The target is a DUF3052 domain-containing protein from the Terrabacteria group.

Target sequence: MADAWKKLMLHKAKRPLALNVPGGDYEKLLGSLPEGSVVETEPTGENGAYDFVHLFVTSVAELEEKGPLALAAIQHDGVLWFSYPKKTSKIKTDINRDAGWKIVRAAGYEAVTQVAIDETWSALRFRPASAIPTLTRSFTND

Starting binder sequence: SREKEALIRRGRRVIARLRELERRARSEEAARRWRELRRRAERLVERFKGEEDPKALVLVLSFFLRQSERLARRVERERRRRQ

Co-folded model of the target and the binder:
Amino acid sequence: MADAWKKLMLHKAKRPLALNVPGGDYEKLLGSLPEGSVVETEPTGENGAYDFVHLFVTSVAELEEKGPLALAAIQHDGVLWFSYPKKTSKIKTDINRDAGWKIVRAAGYEAVTQVAIDETWSALRFRPASAIPTLTRSFTND
Amino acid sequence: SREKEALIRRGRRVIARLRELERRARSEEAARRWRELRRRAERLVERFKGEEDPKALVLVLSFFLRQSERLARRVERERRRRQ
Repeated sequence: MADAWKKLMLHKAKRPLALNVPGGDYEKLLGSLPEGSVVETEPTGENGAYDFVHLFVTSVAELEEKGPLALAAIQHDGVLWFSYPKKTSKIKTDINRDAGWKIVRAAGYEAVTQVAIDETWSALRFRPASAIPTLTRSFTND
Repeated sequence: SREKEALIRRGRRVIARLRELERRARSEEAARRWRELRRRAERLVERFKGEEDPKALVLVLSFFLRQSERLARRVERERRRRQ
């Protein structure tokens, strides 16, 4: 509950945006939000306006449809999460930790961290490859 | 291809427009924001030029350029109205 937003680094965000949230209520999904946090759900800001963006998708097709907005909204090396259904969920998907991310990698991003949000959703954090100071690629080798 | 070259040309035009917005910015904060957007456009265009399978980058680059053009037009309209 409280651990979900800590794992997502939401407490450090000054202008967070949550897109395509299951059930439409990000606070309910996470169980709570950091004190004083206001999470936008519609991108009313400009390109690069958000230091935290979290997009939920269930398929590569949906990622191709909605991913460009998330990628445009996030500031350089802001906290960028993509959530997808866990293998153990009932939701059929062609995305997993290692597959489905062509559009994100094409934009110059690499996966760096995965966390579980709940029993249904995993979140995968991406950073610009240019912003990664070490050549740690153990996450991408499995 | 003709489509690939057209998108590259559009990218160059947007980059030039963002550079102008950066130069004309009223504050250092605004200038930094325009510079960051320009740098992102430059990186996307360069990746697109070198990409063998461009489909994914067409989606990302096209969207980013469209949003950048919209932003530039809105800023120019707002500046004219202040006068």

All structures and binding effects described here come from computation, not measurement.

## Candidate 1: binder positions 40 and 47

With glycine in place of both Arg40 and Arg47, predicted binding falls far below that of the starting binder, the initial working design. Binder Arg40 normally hydrogen bonds to the backbone of target Leu71 and Ile74, while Arg47 does the same at target Arg105 and Ala106 and rests against Gly108. The candidate has no reliable placement on the target. Glycine cannot reach these carbonyls and also tends to destabilize helices, but the two replacements cannot be judged separately.

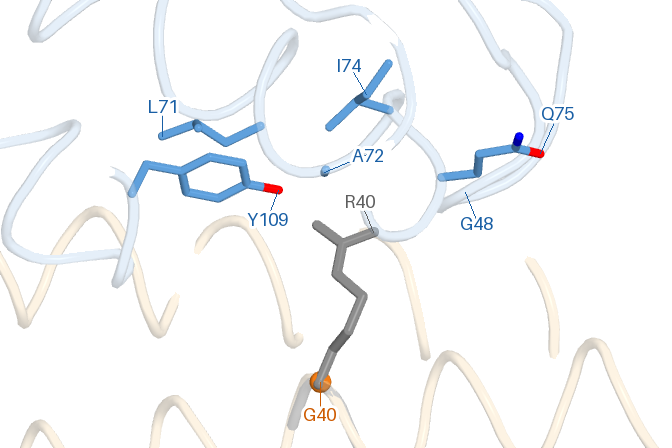
Glycine in place of Arg40, overlaid on the working design's pose near target Leu71 and Ile74, with the old side chain gray, the new residue orange and target residues blue. Here and below, any dashes link polar atoms that lie close in one sampled model; the text goes by what most predictions agree on, which may be fewer bonds.

## Candidate 2: binder position 56

Carrying leucine in place of Ala56, the complex is predicted to be much less stable than the working design's. The alanine, on the binder's third helix, sits against target Lys102 and Ile103, and the candidate yields no dependable docked structure. Leucine may need more room than this particular arrangement of the interface allows.

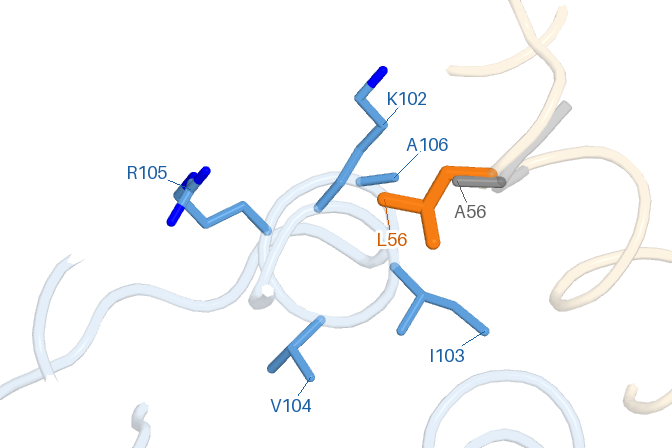
Leucine in place of Ala56, overlaid on the working design's pose beside target Lys102 and Ile103.

## Candidate 3: binder positions 40 and 74

Threonine in place of Arg40, together with lysine in place of Arg74, greatly weakens predicted binding. The bound arrangement becomes uncertain. Binder Arg74 only grazes target Glu46, and lysine keeps its charge, whereas threonine is probably too short for Arg40's backbone hydrogen bonds. Position 40 is the likelier cause, though it is not isolated here.

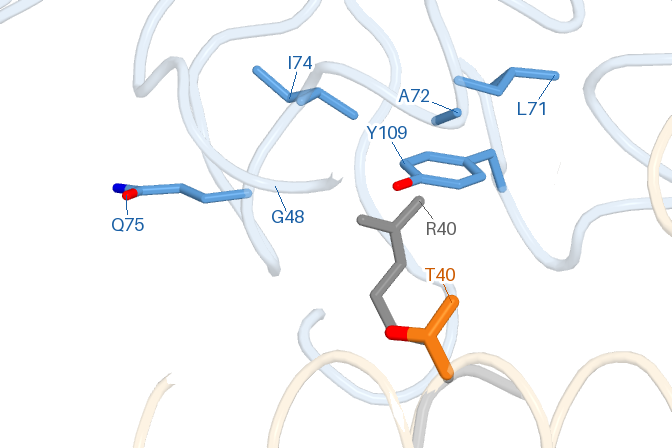
Threonine in place of Arg40, overlaid on the working design's pose near target Leu71, Ile74 and Tyr109.

## Candidate 4: binder position 63

Once valine is introduced in place of Phe63, the modelled interaction strengthens greatly, and this candidate becomes the working design. Phenylalanine lies against Pro68, Leu69 and Ala72 of a target helix, and valine keeps Pro68 and Leu69. Binder Gln67 gains contact with target Asn47, while binder Ala56 loses target Lys102. A smaller hydrophobic side chain may let the third helix seat more comfortably.

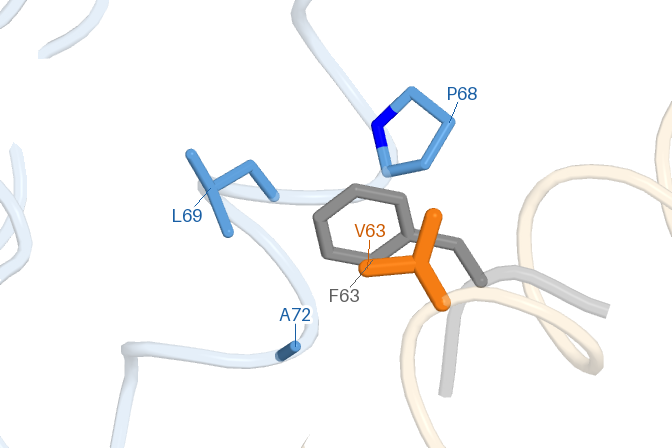
Valine in place of Phe63, with target Pro68, Leu69 and Ala72.

## Candidate 5: binder position 40

For histidine in place of Arg40, the computed result is a large loss of binding relative to the working design. The binder docks differently, with histidine against target Ala106 and the hydrogen bonds to target Leu71 and Ile74 gone. This lone replacement suggests that arginine's reach and hydrogen-bond donors help fix the binder's orientation.

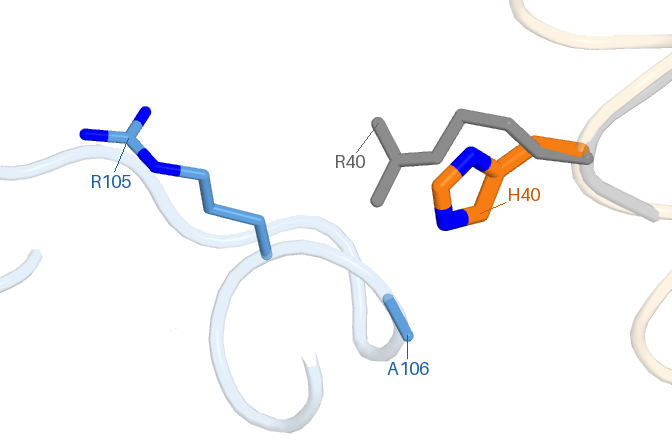
Histidine in place of Arg40 near target Arg105 and Ala106, with the previous binder overlaid on the candidate's pose.

## Candidate 6: binder positions 36 and 40

Asparagine in place of Glu36 and tyrosine in place of Arg40 put the candidate far below the working design in predicted binding. Binder Glu36 previously lies against target His76, and the candidate has no trustworthy binding geometry. Tyrosine is long but uncharged and probably cannot reproduce arginine's hold on the target backbone. The asparagine may also contribute.

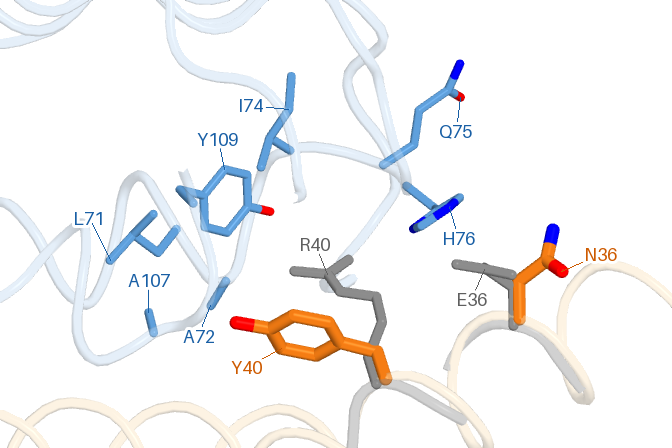
Tyrosine in place of Arg40 and asparagine in place of Glu36, overlaid on the working design's pose near target Leu71, Ile74 and His76.

## Candidate 7: binder positions 33 and 53

Carrying lysine in place of Arg33 and glutamate in place of Asp53, the complex appears far less stable in the prediction. Binder Arg33 forms a salt bridge with target Glu46 and a hydrogen bond to the Asn47 backbone, and Asp53, in a binder loop, pairs with target Lys102. Although both charges are preserved, no clear docking emerges. Side-chain length or shape may matter at either site or both.

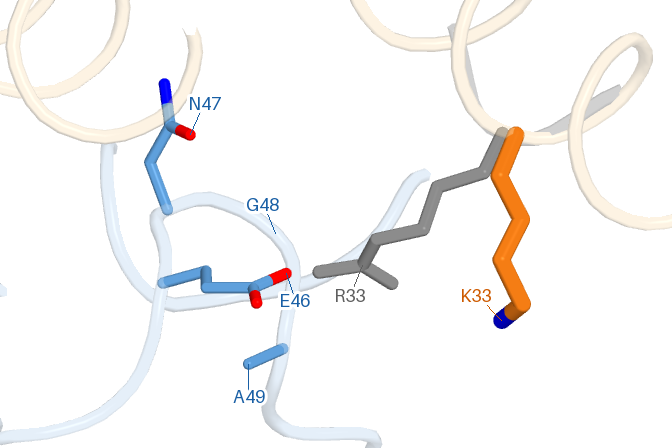
Lysine in place of Arg33, overlaid on the working design's pose beside target Glu46 and Asn47.

## Candidate 8: binder positions 51 and 60

Tyrosine in place of both Glu51 and Val60 sharply weakens expected binding. Binder Glu51 sits in a loop with no consistent target contact, while Val60 nestles against target Leu71 and Ile103. The candidate cannot be placed with confidence. An aromatic ring plausibly overfills the hydrophobic site at position 60, although an effect from the loop cannot be excluded.

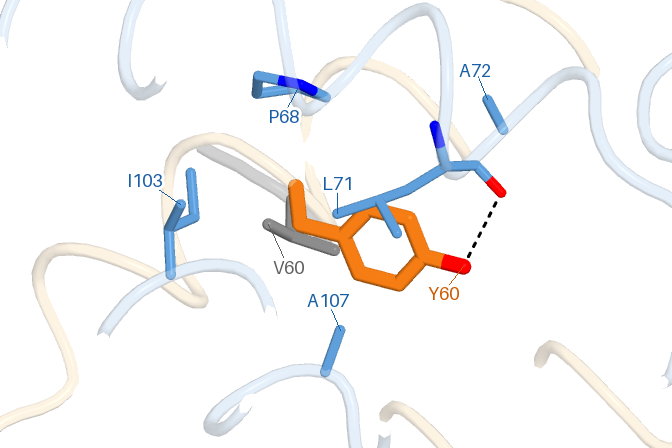
Tyrosine in place of Val60, with target Leu71, Ile103 and Ala107.

## Candidate 9: binder position 56

Once leucine is introduced in place of Ala56, now alongside Val63, the predicted interaction strengthens, and the replacement is carried forward. Alanine touches only target Ile103 in this background, whereas leucine also reaches Glu64 and Lys102. Binder Val60 gains target Ala107, and binder Leu59 loses target Glu64. Only position 63 distinguishes this candidate from candidate 2, so removing the phenylalanine probably lets the helix settle in a way that accommodates leucine.

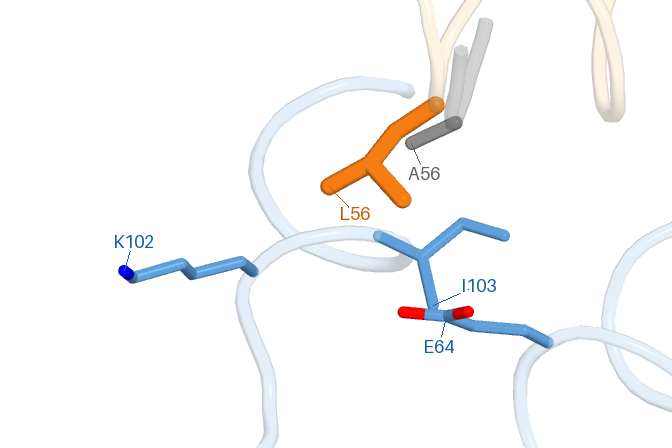
Leucine in place of Ala56, with target Glu64, Lys102 and Ile103.

## Candidate 10: binder position 67

With asparagine in place of Gln67, the modelled result is a large loss of binding. Glutamine contacts target Asn47 and Leu69, but asparagine hydrogen bonds to the backbone of target Ala107 in a different docking arrangement. The side chains differ by one methylene, suggesting that glutamine's length helps hold the original placement.

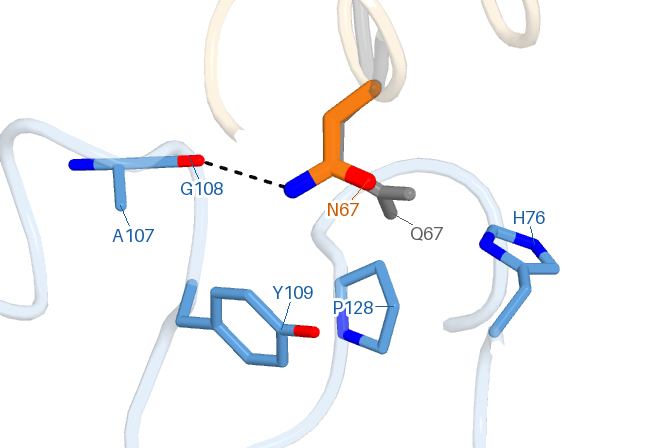
Asparagine in place of Gln67 near target Ala107 and Gly108, with the previous binder overlaid on the candidate's pose.

## Candidate 11: binder position 71

Tyrosine in place of binder Leu71 leaves predicted binding about level with the working design. Leucine only brushes target Glu46 and Asn47, while tyrosine lies against Glu46. Binder Gln67 gains target Ala72, and binder Arg74 gains a hydrogen bond to the backbone of target Thr44. These added contacts bring no evident benefit, and leucine stays.

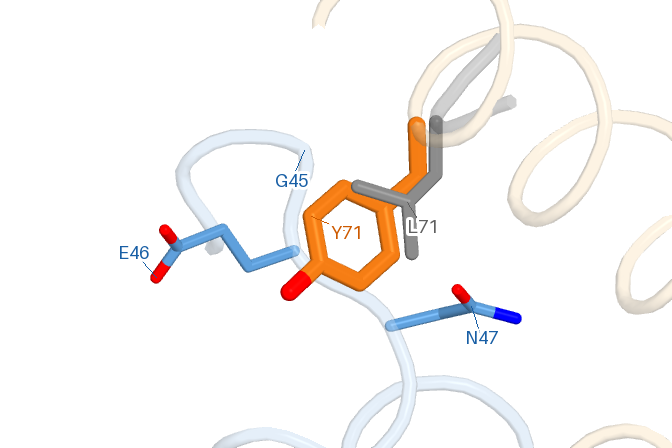
Tyrosine in place of binder Leu71, with target Gly45, Glu46 and Asn47.

## Candidate 12: binder position 57

Carrying aspartate in place of Leu57, the modelled complex is far less stable than the working design's. Leucine covers target Ala106, and with aspartate the binder finds no well-defined position. A carboxylate would likely give up water here without gaining a partner, since alanine offers only a methyl side chain.

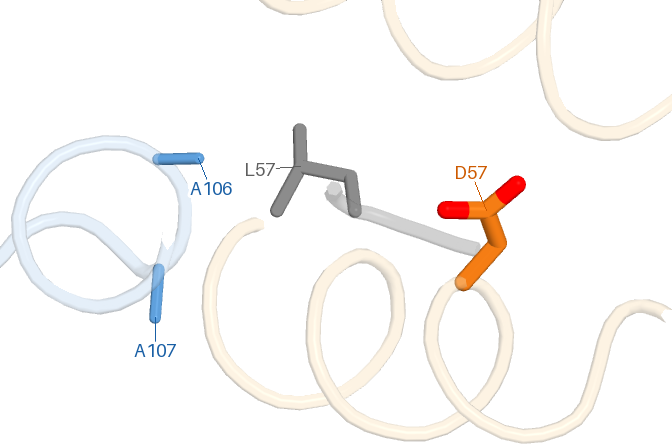
Aspartate in place of Leu57, overlaid on the working design's pose beside target Ala106 and Ala107.

## Candidate 13: binder position 37

Methionine in place of Leu37 greatly weakens computed binding. Leucine rests against target Asn47, whereas methionine meets target Phe139 as the binder shifts. Binder Gln67 loses target Asn47, and the salt bridge between binder Arg74 and target Glu46 disappears. The hold on this target loop seems to loosen, though the contacts do not explain why so modest a change moves the binder.

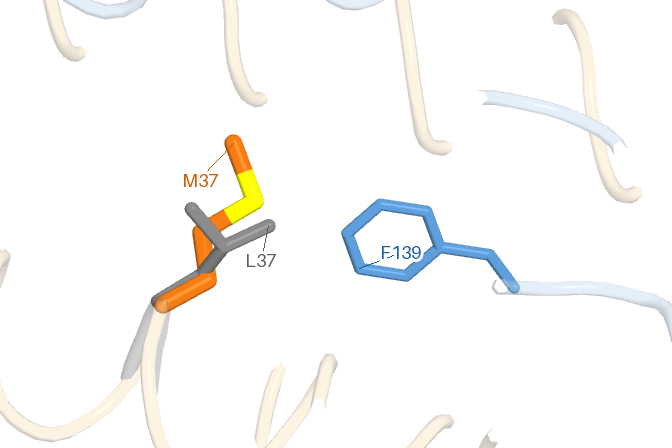
Methionine in place of Leu37 near target Phe139, with the previous binder overlaid on the candidate's pose.

## Candidate 14: binder positions 37 and 43

Once glutamine is introduced in place of Leu37 and phenylalanine in place of Arg43, the predicted interaction strengthens, and both enter the working design. Glutamine keeps the contact with target Asn47 and adds hydrogen bonds to its backbone and to Glu46, as suits an amide facing a polar loop. Position 43 trades a hydrogen bond to target Ser130 for contact with Gly108, whose lack of a side chain may make room for a ring.

Binder Phe64 gains contact with target Asn47, including a backbone hydrogen bond. Binder Gln67 exchanges target Asn47 and Leu69 for Gly45, and binder Arg74 loses its salt bridge to target Glu46. Neither replacement can be credited alone.

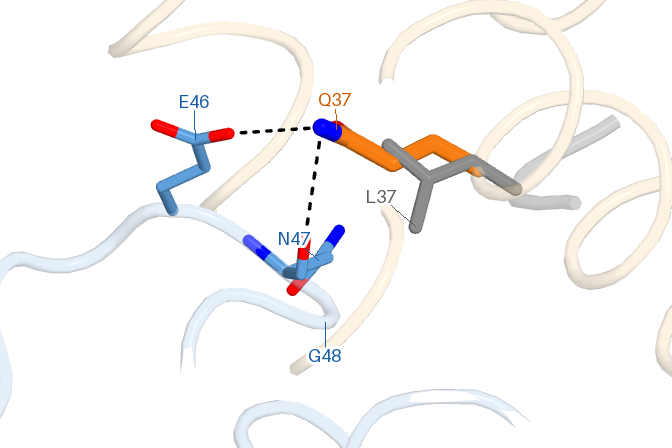
Glutamine in place of Leu37, with target Glu46, Asn47 and Gly48.

## Candidate 15: binder position 64

For glutamate in place of binder Phe64, the result is a predicted loss of binding relative to the working design. Glutamate retains the contacts with target Asn47 and adds a hydrogen bond to it, but gives up target Ala72. Binder Arg40 gains a hydrogen bond to the Ala72 backbone, while binder Gln37 loses its bond to target Glu46. The new polar contacts apparently do not repay the lost hydrophobic cover.

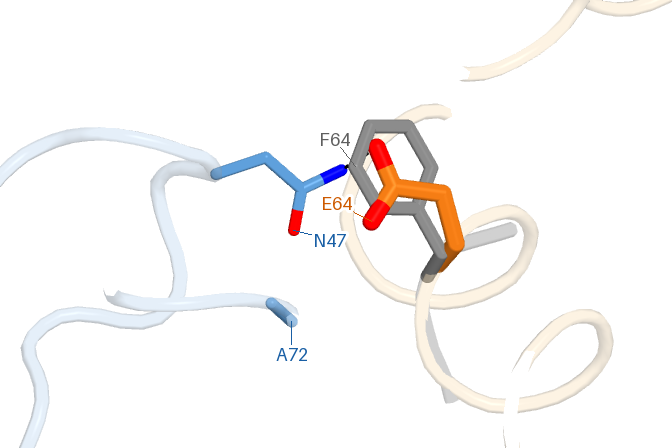
Glutamate in place of binder Phe64, with target Asn47 and Ala72.

## Candidate 16: binder position 66

Lysine in place of Arg66 puts predicted binding roughly level with the working design. Neither side chain makes lasting contact with the target, and the charge is unchanged, which probably explains the tolerance. Arginine is retained.

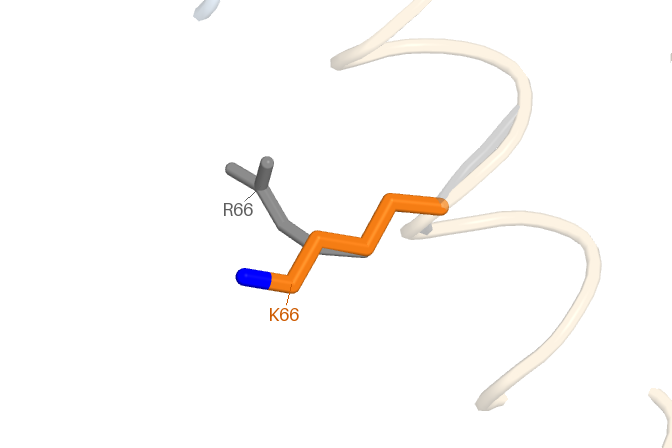
Lysine in place of Arg66, with no target residue close enough to be drawn.

## What the predictions favor

The best design overall is candidate 14, which combines Gln37, Phe43, Leu56 and Val63. It is predicted to bind far better than the starting binder, with a confidently modelled interface.

Final binder sequence: SREKEALIRRGRRVIARLRELERRARSEEAARRWREQRRRAEFLVERFKGEEDPKLLVLVLSVFLRQSERLARRVERERRRRQ

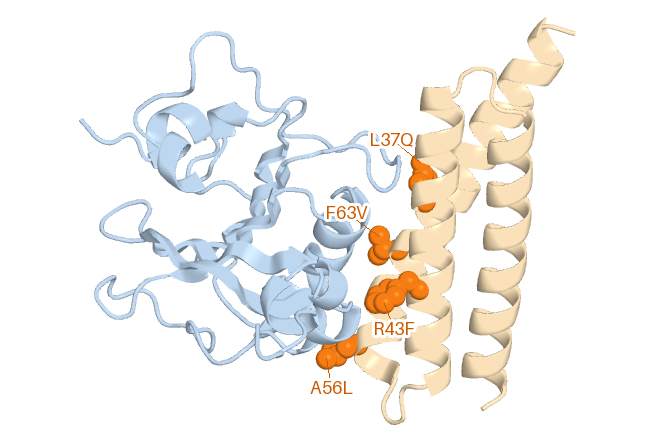
The whole final complex, with the target pale blue, the binder pale orange and side chains that differ from the start as orange spheres.

On the binder's second helix, the predictions favor arginines that reach the target's backbone. Arg40, bound to target Leu71 and Ile74, has the clearest support, since every candidate lacking it fares far worse. Arg47 plays a similar part at target Arg105 and Ala106, but is never changed alone.

On the third helix, they favor hydrophobic side chains of matched size. Binder Leu56, Leu57, Leu59 and Val60 cover the patch around target Leu71, Ile103, Ala106 and Ala107, while Val63 meets target Pro68 and Leu69, and Phe64 covers target Ala72. Leucine at 56 helps with valine at 63, but not with phenylalanine there.

The target's Glu46 and Asn47 loop is served by polar partners: binder Arg33, Gln37, Gln67 and Ser68. Support for Gln37 is shared with Phe43, which lies against target Gly108. Binder positions 66 and 71 tolerate the replacements tried.

The predictions argue against acidic residues at binder positions 57 and 64, methionine at 37, a shorter amide at 67 and probably an aromatic ring at 60. They also discourage assuming that charge-preserving replacements are safe at the salt bridges of binder Arg33 and Asp53.